# Reshaping a minibinder for a Rosoideae kinase

Our target is a putative non-specific serine/threonine protein kinase from Rosoideae, possibly just one domain of it. The site combines a short strand, a small helix and the surrounding loops.

Here is the target: MPTLFLHFFLFLFTTTVTNLIPVVHSNYIEAQQQSLLHFKKSLDVTHSNPTKLITWNSSTDCCSWLGVTCSTNGRVVGLDLSGEHFSNRNIDNSSSLFQLQHLQSLNLAYNNFLGSSIPSAIEKLANLRYLNLSEAFFFWANSH

And here is our starting binder, 64 residues long: MEPQRLLVFEKDENGNPVLAGEFIMDPDAEETKIEIIKLSDGTELRIEYDPKKRSLIIFIDRPQ

Predicted complex (target, then binder):
């Protein structure tokens, strides 16, 4: 019984530790990159001459991209896409932009959202302190 | 141009939308308009509209 008891205890301990330790650093860096690339894919740049978005690609760290500001621990805290002159009619509650939960500053000024409404999913940006929508052509109808 | 309305909603205990405030953007106004809308959780929205620059900036101040 002592040998069987020790074997069972080590199995449970190993399984519990292995299954309960997420790789936090790796997870949020990859997730942020994928969210930003997915958002970029939704933009229409046909009549744009982008200067920031051209630096965004799957081969580089998103914290090195123009328009992206990261904290010292690698979280995206600022997004400045002002003046990129893209179009986006498809911003809605499912936009991957709203997965950037540490975002504190969002500047979308001087782009064209083609009369889109501001989606309620903006509430998911619980750390947001600054929102610039100057000349972004959102629809300002009486809706929540 | 007609004034535009920005309606600000918050959720009640049941998740239903409740109007917390309204901000009127008059493109023909002469001066910058700044208003503070206070939410029930203590959050303050400072909405700054400059009709000459056509800028709309929202500062969000959350309780600690």
């Amino acid at each position: 019984m002592p040998t069987l008891f020790l074997h069972f205890f080590l199995f449970l301990f190993t399984t519990t530790v292995t299954n309960l330790i997420p790789v936090v650093h790796s997870n949020y860096i990859e997730a942020q990159q994928q969210s930003l690339l997915h958002f970029k894919k939704s933009l229409d740049v046909t009549h744009s001459n982008p200067t920031k978005l051209i630096t965004w690609n799957s081969s580089t760290d998103c914290c090195s991209w123009l328009g992206v500001t990261c904290s010292t621990n690698g979280r995206v805290v600022g997004l400045d896409l002002s003046g990129e002159h893209f179009s986006n009619r498809n911003i809605d509650n499912s936009s991957s932009l709203f997965q950037l939960q540490h975002l504190q500053s969002l500047n979308l000024a001087y782009n064209n959202f083609l009369g889109s409404s501001i989606p309620s999913a903006i509430e998911k940006l619980a750390n947001l302190r600054y929102l610039n929508l100057s000349e972004a052509f959102f629809f300002w109808a009486n809706s929540h | 141009m007609e004034p535009q309305r920005l309606l600000v909603f918050e959720k009640d205990e049941n998740g239903n939308p409740v109007l917390a405030g309204e901000f009127i953007m008059d493109p023909d106004a002469e001066e910058t308009k700044i208003e503070i809308i206070k939410l029930s959780d203590g959050t303050e929205l400072r909405i700054e509209y400059d009709p000459k620059k056509r800028s709309l900036i929202i500062f969000i101040d959350r309780p600690q």

The structures and binding changes we discuss are all computational predictions, and none has been confirmed by measurement.

At the outset, the binder's fifth strand pairs with the target backbone around R129 to L133, while its first strand reaches target E123 and W140. Every swap is in the binder, and we compare each mutant with the parent sequence, our best design up to that point.

## L7->Y, F59->Q and R62->L

Binder L7 has no steady contact, F59 rests on target Y130, and R62 hydrogen-bonds to the backbone of target L125, A126 and L128. The predicted hold is far looser. No reliable pose emerges, and we cannot single out one swap. We keep the parent sequence.

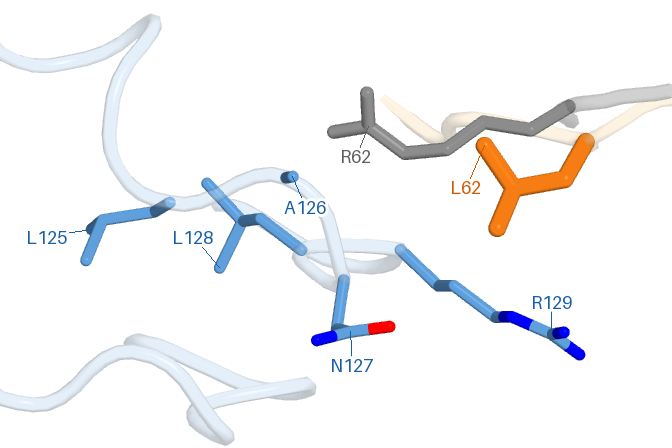
R62->L beside target L125 to R129, with the old side chain gray, the new one orange and target residues blue. Dashes in these pictures mark polar contacts in a single prediction; the discussion ignores those that don't recur across predictions.

## F9->M and K11->R

Binder F9 grazes target S143, and K11 forms a salt bridge with target E123. This mutant plausibly binds better, by prediction, and becomes the parent sequence.

In a shifted pose, M9 has no steady partner, R11 both bridges to and packs against E123, and binder R54 gains a backbone bond with target E135. Arginine's broad charged tip may suit the glutamate, but the swaps share the credit.

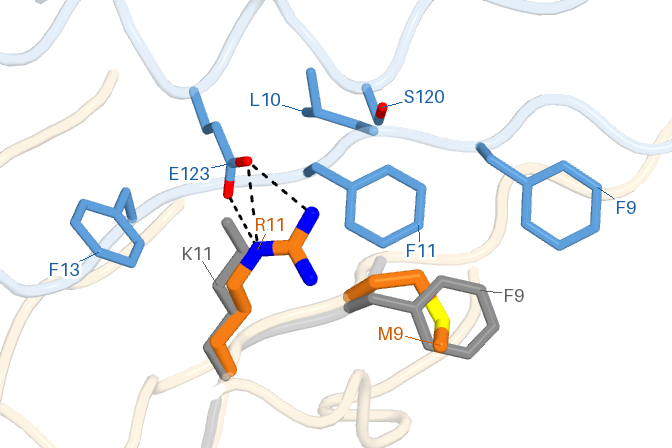
K11->R and F9->M near target S120 and E123, with the old binder laid onto the new pose.

## M9->E and I57->L

Binder M9 lacks steady contacts, while I57 lies against target Y130 and N132. The modelled mutant binds much less favorably, so we drop it.

E9 finds no partner and L57 keeps the same neighbors, but binder L56 loses its backbone pairing with target S134. Perhaps the strand sits less well.

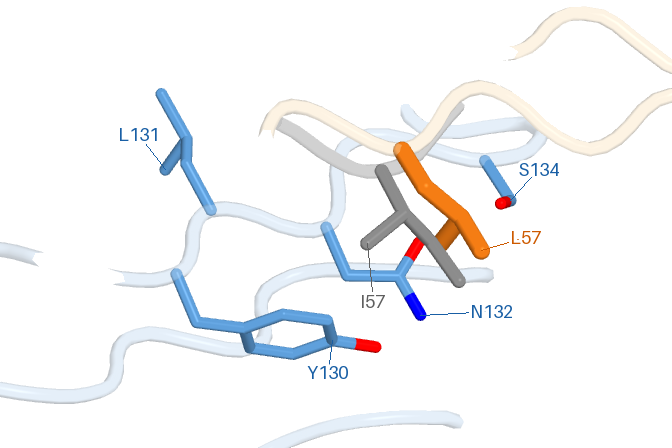
I57->L with target Y130, L131, N132 and S134.

## Q4->K, L6->R and I58->Q

Binder Q4 leans on target W140, L6 brushes target I118, and I58 pairs with and packs against target L131. The target is predicted to be engaged far worse, with no dependable pose. Polar groups beside greasy residues may be the trouble, though these swaps are not separated. The parent sequence stays.

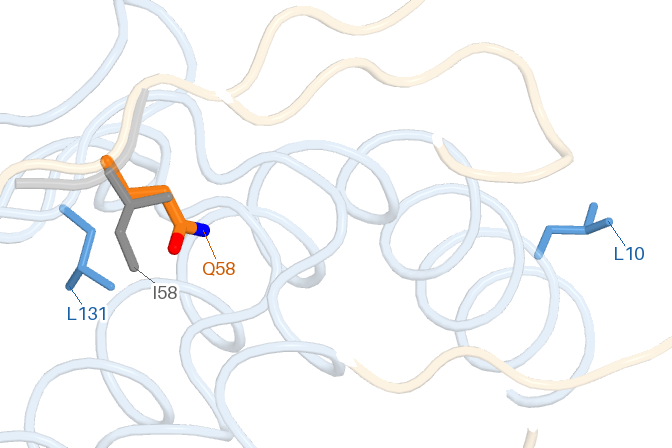
I58->Q near target L10 and L131.

## R11->M

Binder R11 holds the salt bridge to target E123. Predicted affinity falls far below that of the parent sequence, which we keep.

M11 touches target S120 and makes a backbone hydrogen bond to E123, but the charge pair is gone and the binder shifts. The parent's pose seems to depend on that bridge.

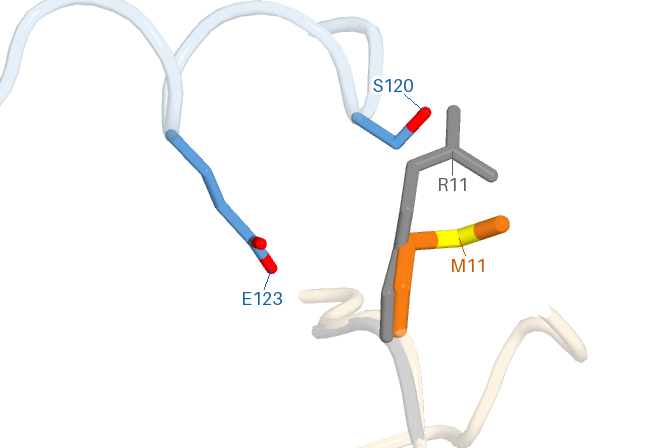
R11->M near target S120 and E123, with the old binder laid onto the new pose.

## I58->V

Binder I58 meets target L131 through both backbone and side chain. Computed binding is about the same, and the swap is not adopted.

Valine keeps the backbone pairing but loses the packing, and binder Q4 leaves target W140. A smaller branched hydrophobe apparently supports the strand well enough.

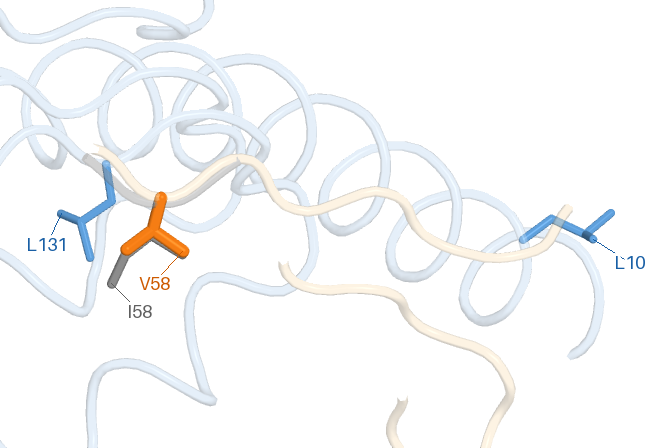
I58->V near target L10 and L131.

## Q4->H

Binder Q4, near the start of the first strand, rests on target W140. The predicted hold is much looser, and the model cannot place the binder with confidence. The contacts do not explain so large an effect. We leave this swap behind.

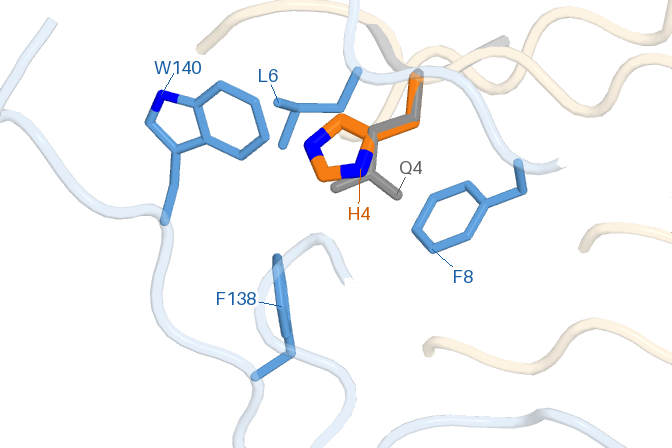
Q4->H near target F138 and W140, with the mutant laid onto the earlier pose.

## L7->R

Binder L7 has no lasting contact with the target. With arginine there, the model suggests better binding, and this becomes the parent sequence.

The pose shifts, yet R7 only grazes target N142, so its own contacts hardly account for the gain.

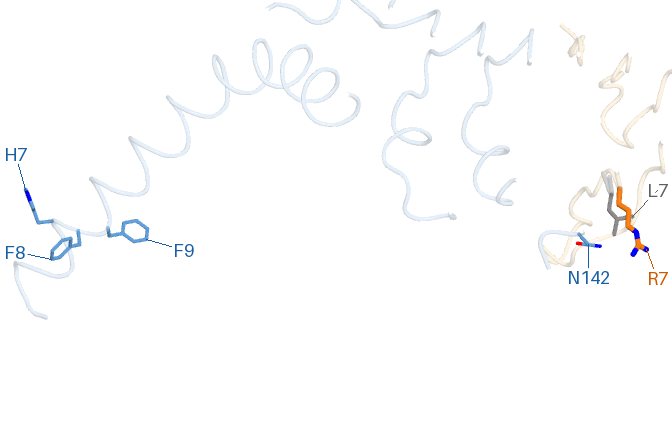
L7->R near target H7, F8, F9 and N142.

## R5->K and L56->E

Binder R5 skims target W140. Binder L56 packs against target L133 and W140 and pairs with the backbone of L133 and S134. In the model, this mutant binds far less favorably, and we discard it.

The pose moves, with K5 still skimming W140. E56 keeps the backbone bonds but loses the packing. A carboxylate probably suits this greasy patch poorly, although it is not tested alone.

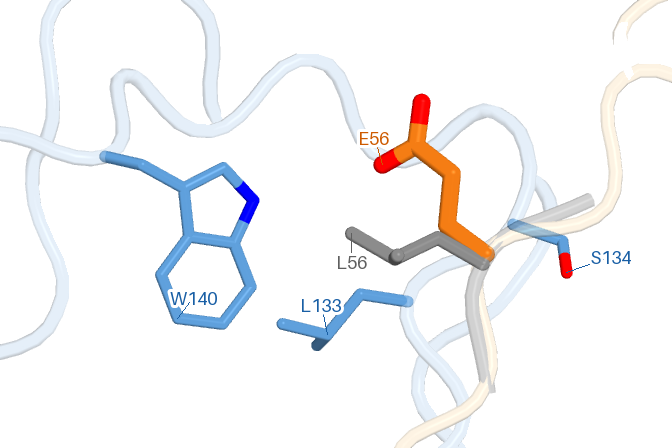
L56->E with target L133, S134 and W140.

## R62->V

Binder R62 sits against target A126 and bonds to the backbone of the surrounding loop. Predicted engagement is far worse, with no trustworthy pose, so arginine stays.

Valine is short and has no side-chain hydrogen-bond donor, so it presumably cannot anchor that loop.

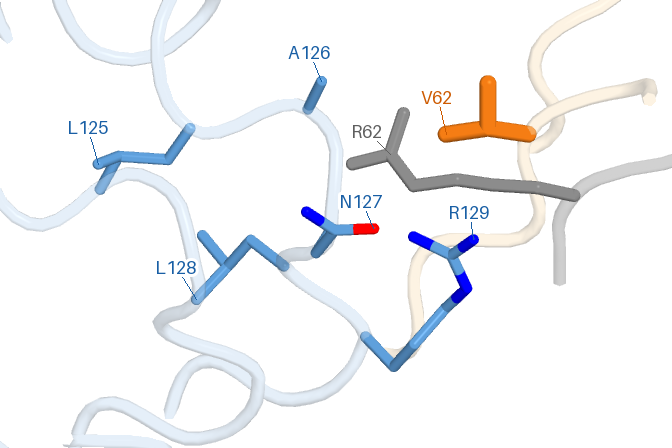
R62->V beside target L125 to R129.

## L56->I

Binder L56 pairs with target L133 and S134 and packs on L133 and W140. Expected affinity stands far below that of the parent sequence, and we keep leucine.

Isoleucine preserves the packing and a hydrogen bond to S134, but loses the backbone-to-backbone pairing with that serine. Branching next to the main chain may distort the fit, so greasiness alone seems insufficient.

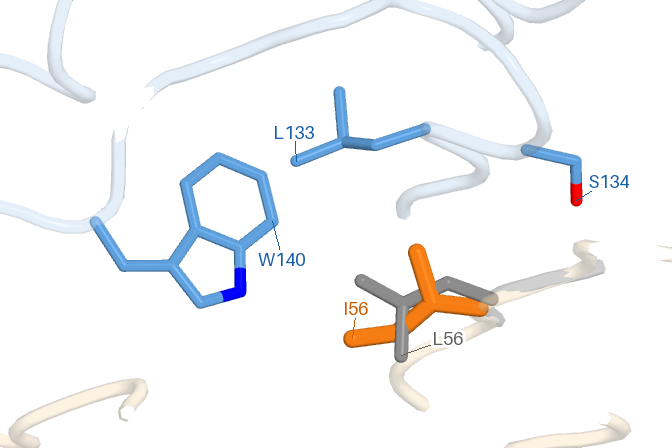
L56->I with target L133, S134 and W140.

## I58->E

Binder I58 lies against target L131, within the paired strand. Computed binding is much weaker, and no convincing pose remains. Burying a charge beside that leucine is probably costly. The parent sequence is unchanged.

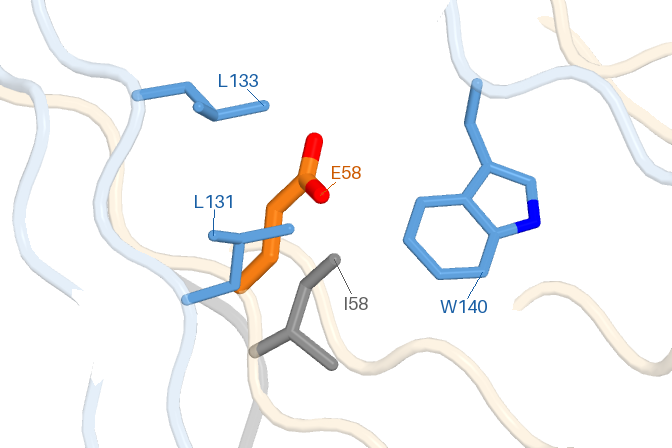
I58->E near target L131, L133 and W140.

## Q4->M, I58->Y and R62->T

Binder Q4 touches target W140, I58 meets target L131, and R62 grips the target loop around A126. The predicted hold is far looser, without a reliable pose, so we take none of these swaps.

Losing R62 could suffice, given the valine mutant, though a bulky tyrosine might also crowd the strand.

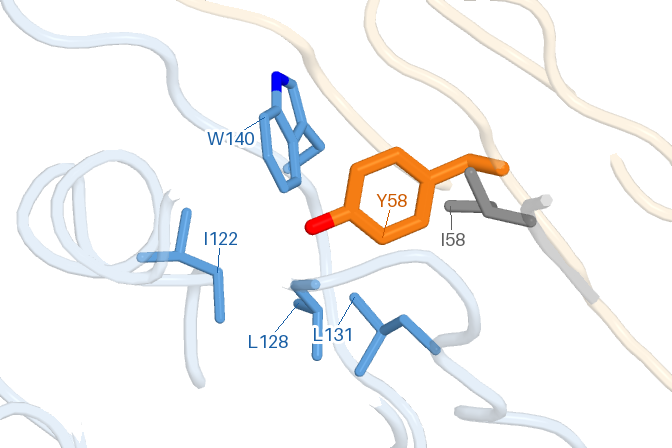
I58->Y among target I122, L128, L131 and W140.

## Q4->K, E10->T and P17->E

Binder Q4 rests on target W140, while E10 and P17 have no steady contacts. The prediction points to better binding, and we carry all three swaps forward.

The pose shifts. K4 packs on target F139, T10 hydrogen-bonds to target E123, and E17 bonds to target N93 and S120. Binder R7 and M9 now pair with the backbone of target I118, while R11 gives up its salt bridge. These new bonds plausibly outweigh that loss, but no single swap can claim the gain.

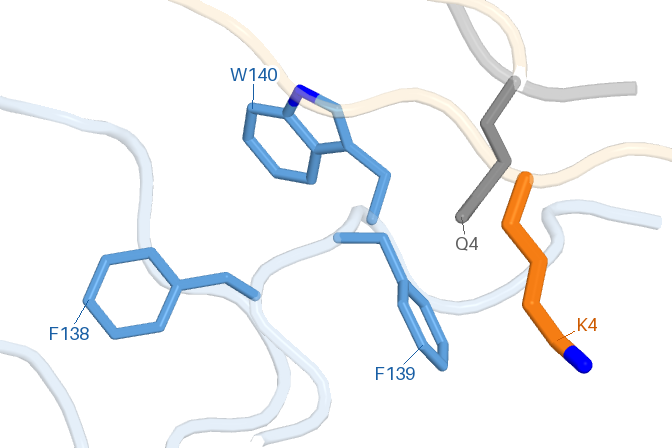
Q4->K near target F138, F139 and W140.

## R5->D and R54->T

Binder R5 now pairs with the backbone of target W140, and R54 lies against target E135. The modelled mutant binds about as favorably as the parent sequence, which we retain.

D5 makes a backbone hydrogen bond to target S116 instead, and T54 both packs against and hydrogen-bonds to E135. Neither positive charge appears essential, unless the effects cancel.

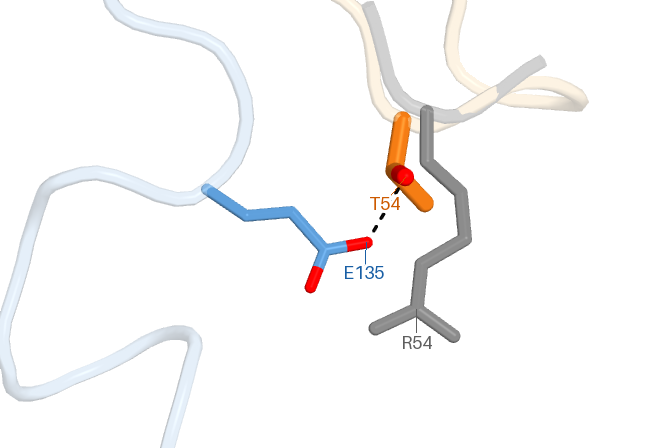
R54->T beside target E135.

## E2->D and R11->L

Binder E2 has no steady contact, and R11 now hydrogen-bonds to target S120. The target is predicted to be engaged about equally well, so the parent sequence stands.

D2 stays free, L11 packs on S120, and binder R62 gains a bond to the backbone of target I122. Unlike the earlier methionine swap, this one has no salt bridge to break, which probably explains the tolerance.

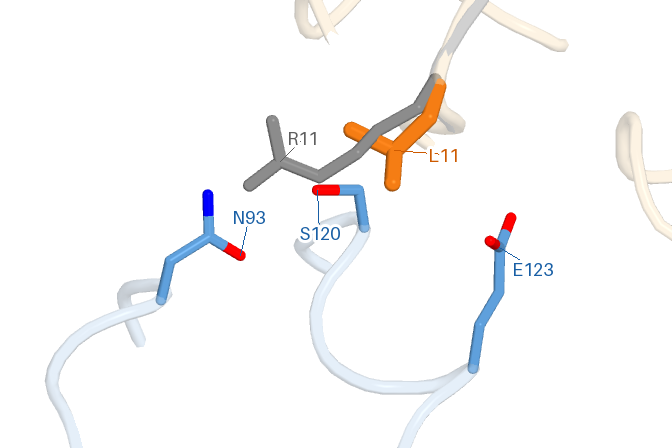
R11->L near target N93, S120 and E123.

## What this target wants

Our best design carries Q4->K, L7->R, F9->M, E10->T, K11->R and P17->E. It has a confidently modelled interface and is predicted to bind far better than the start.

Here is its sequence: MEPKRLRVMTRDENGNEVLAGEFIMDPDAEETKIEIIKLSDGTELRIEYDPKKRSLIIFIDRPQ

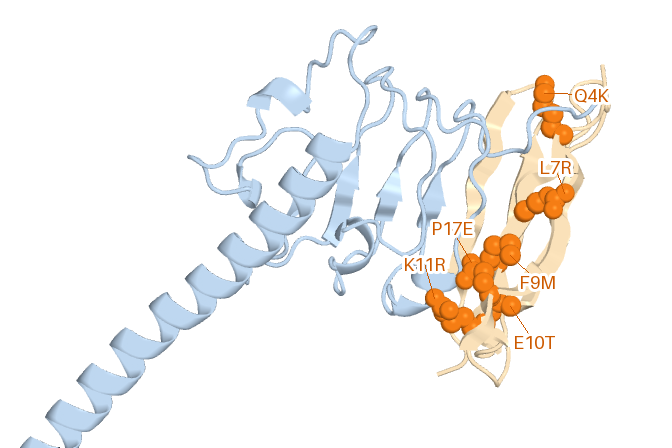
The final complex, with the target pale blue, the binder pale orange and side chains that differ from the start as orange spheres.

The predictions favor a binder whose fifth strand stays paired with target R129 to S134. They prefer leucine at binder position 56 and isoleucine or valine at 58, with I57 and F59 covering target Y130 and I60 against target L128. They also favor arginine at 62, bonding to the target loop around A126.

On the other side, the favored pose pairs binder positions 7 and 9 with target I118 and lays K4 on target F139. Polar T10 and E17 serve target E123, S120 and N93. Binder position 11 seems to need its positive charge only while it bridges to E123.

The predictions argue against acids at binder positions 56 and 58, isoleucine at 56, histidine at 4, and short side chains in place of R62.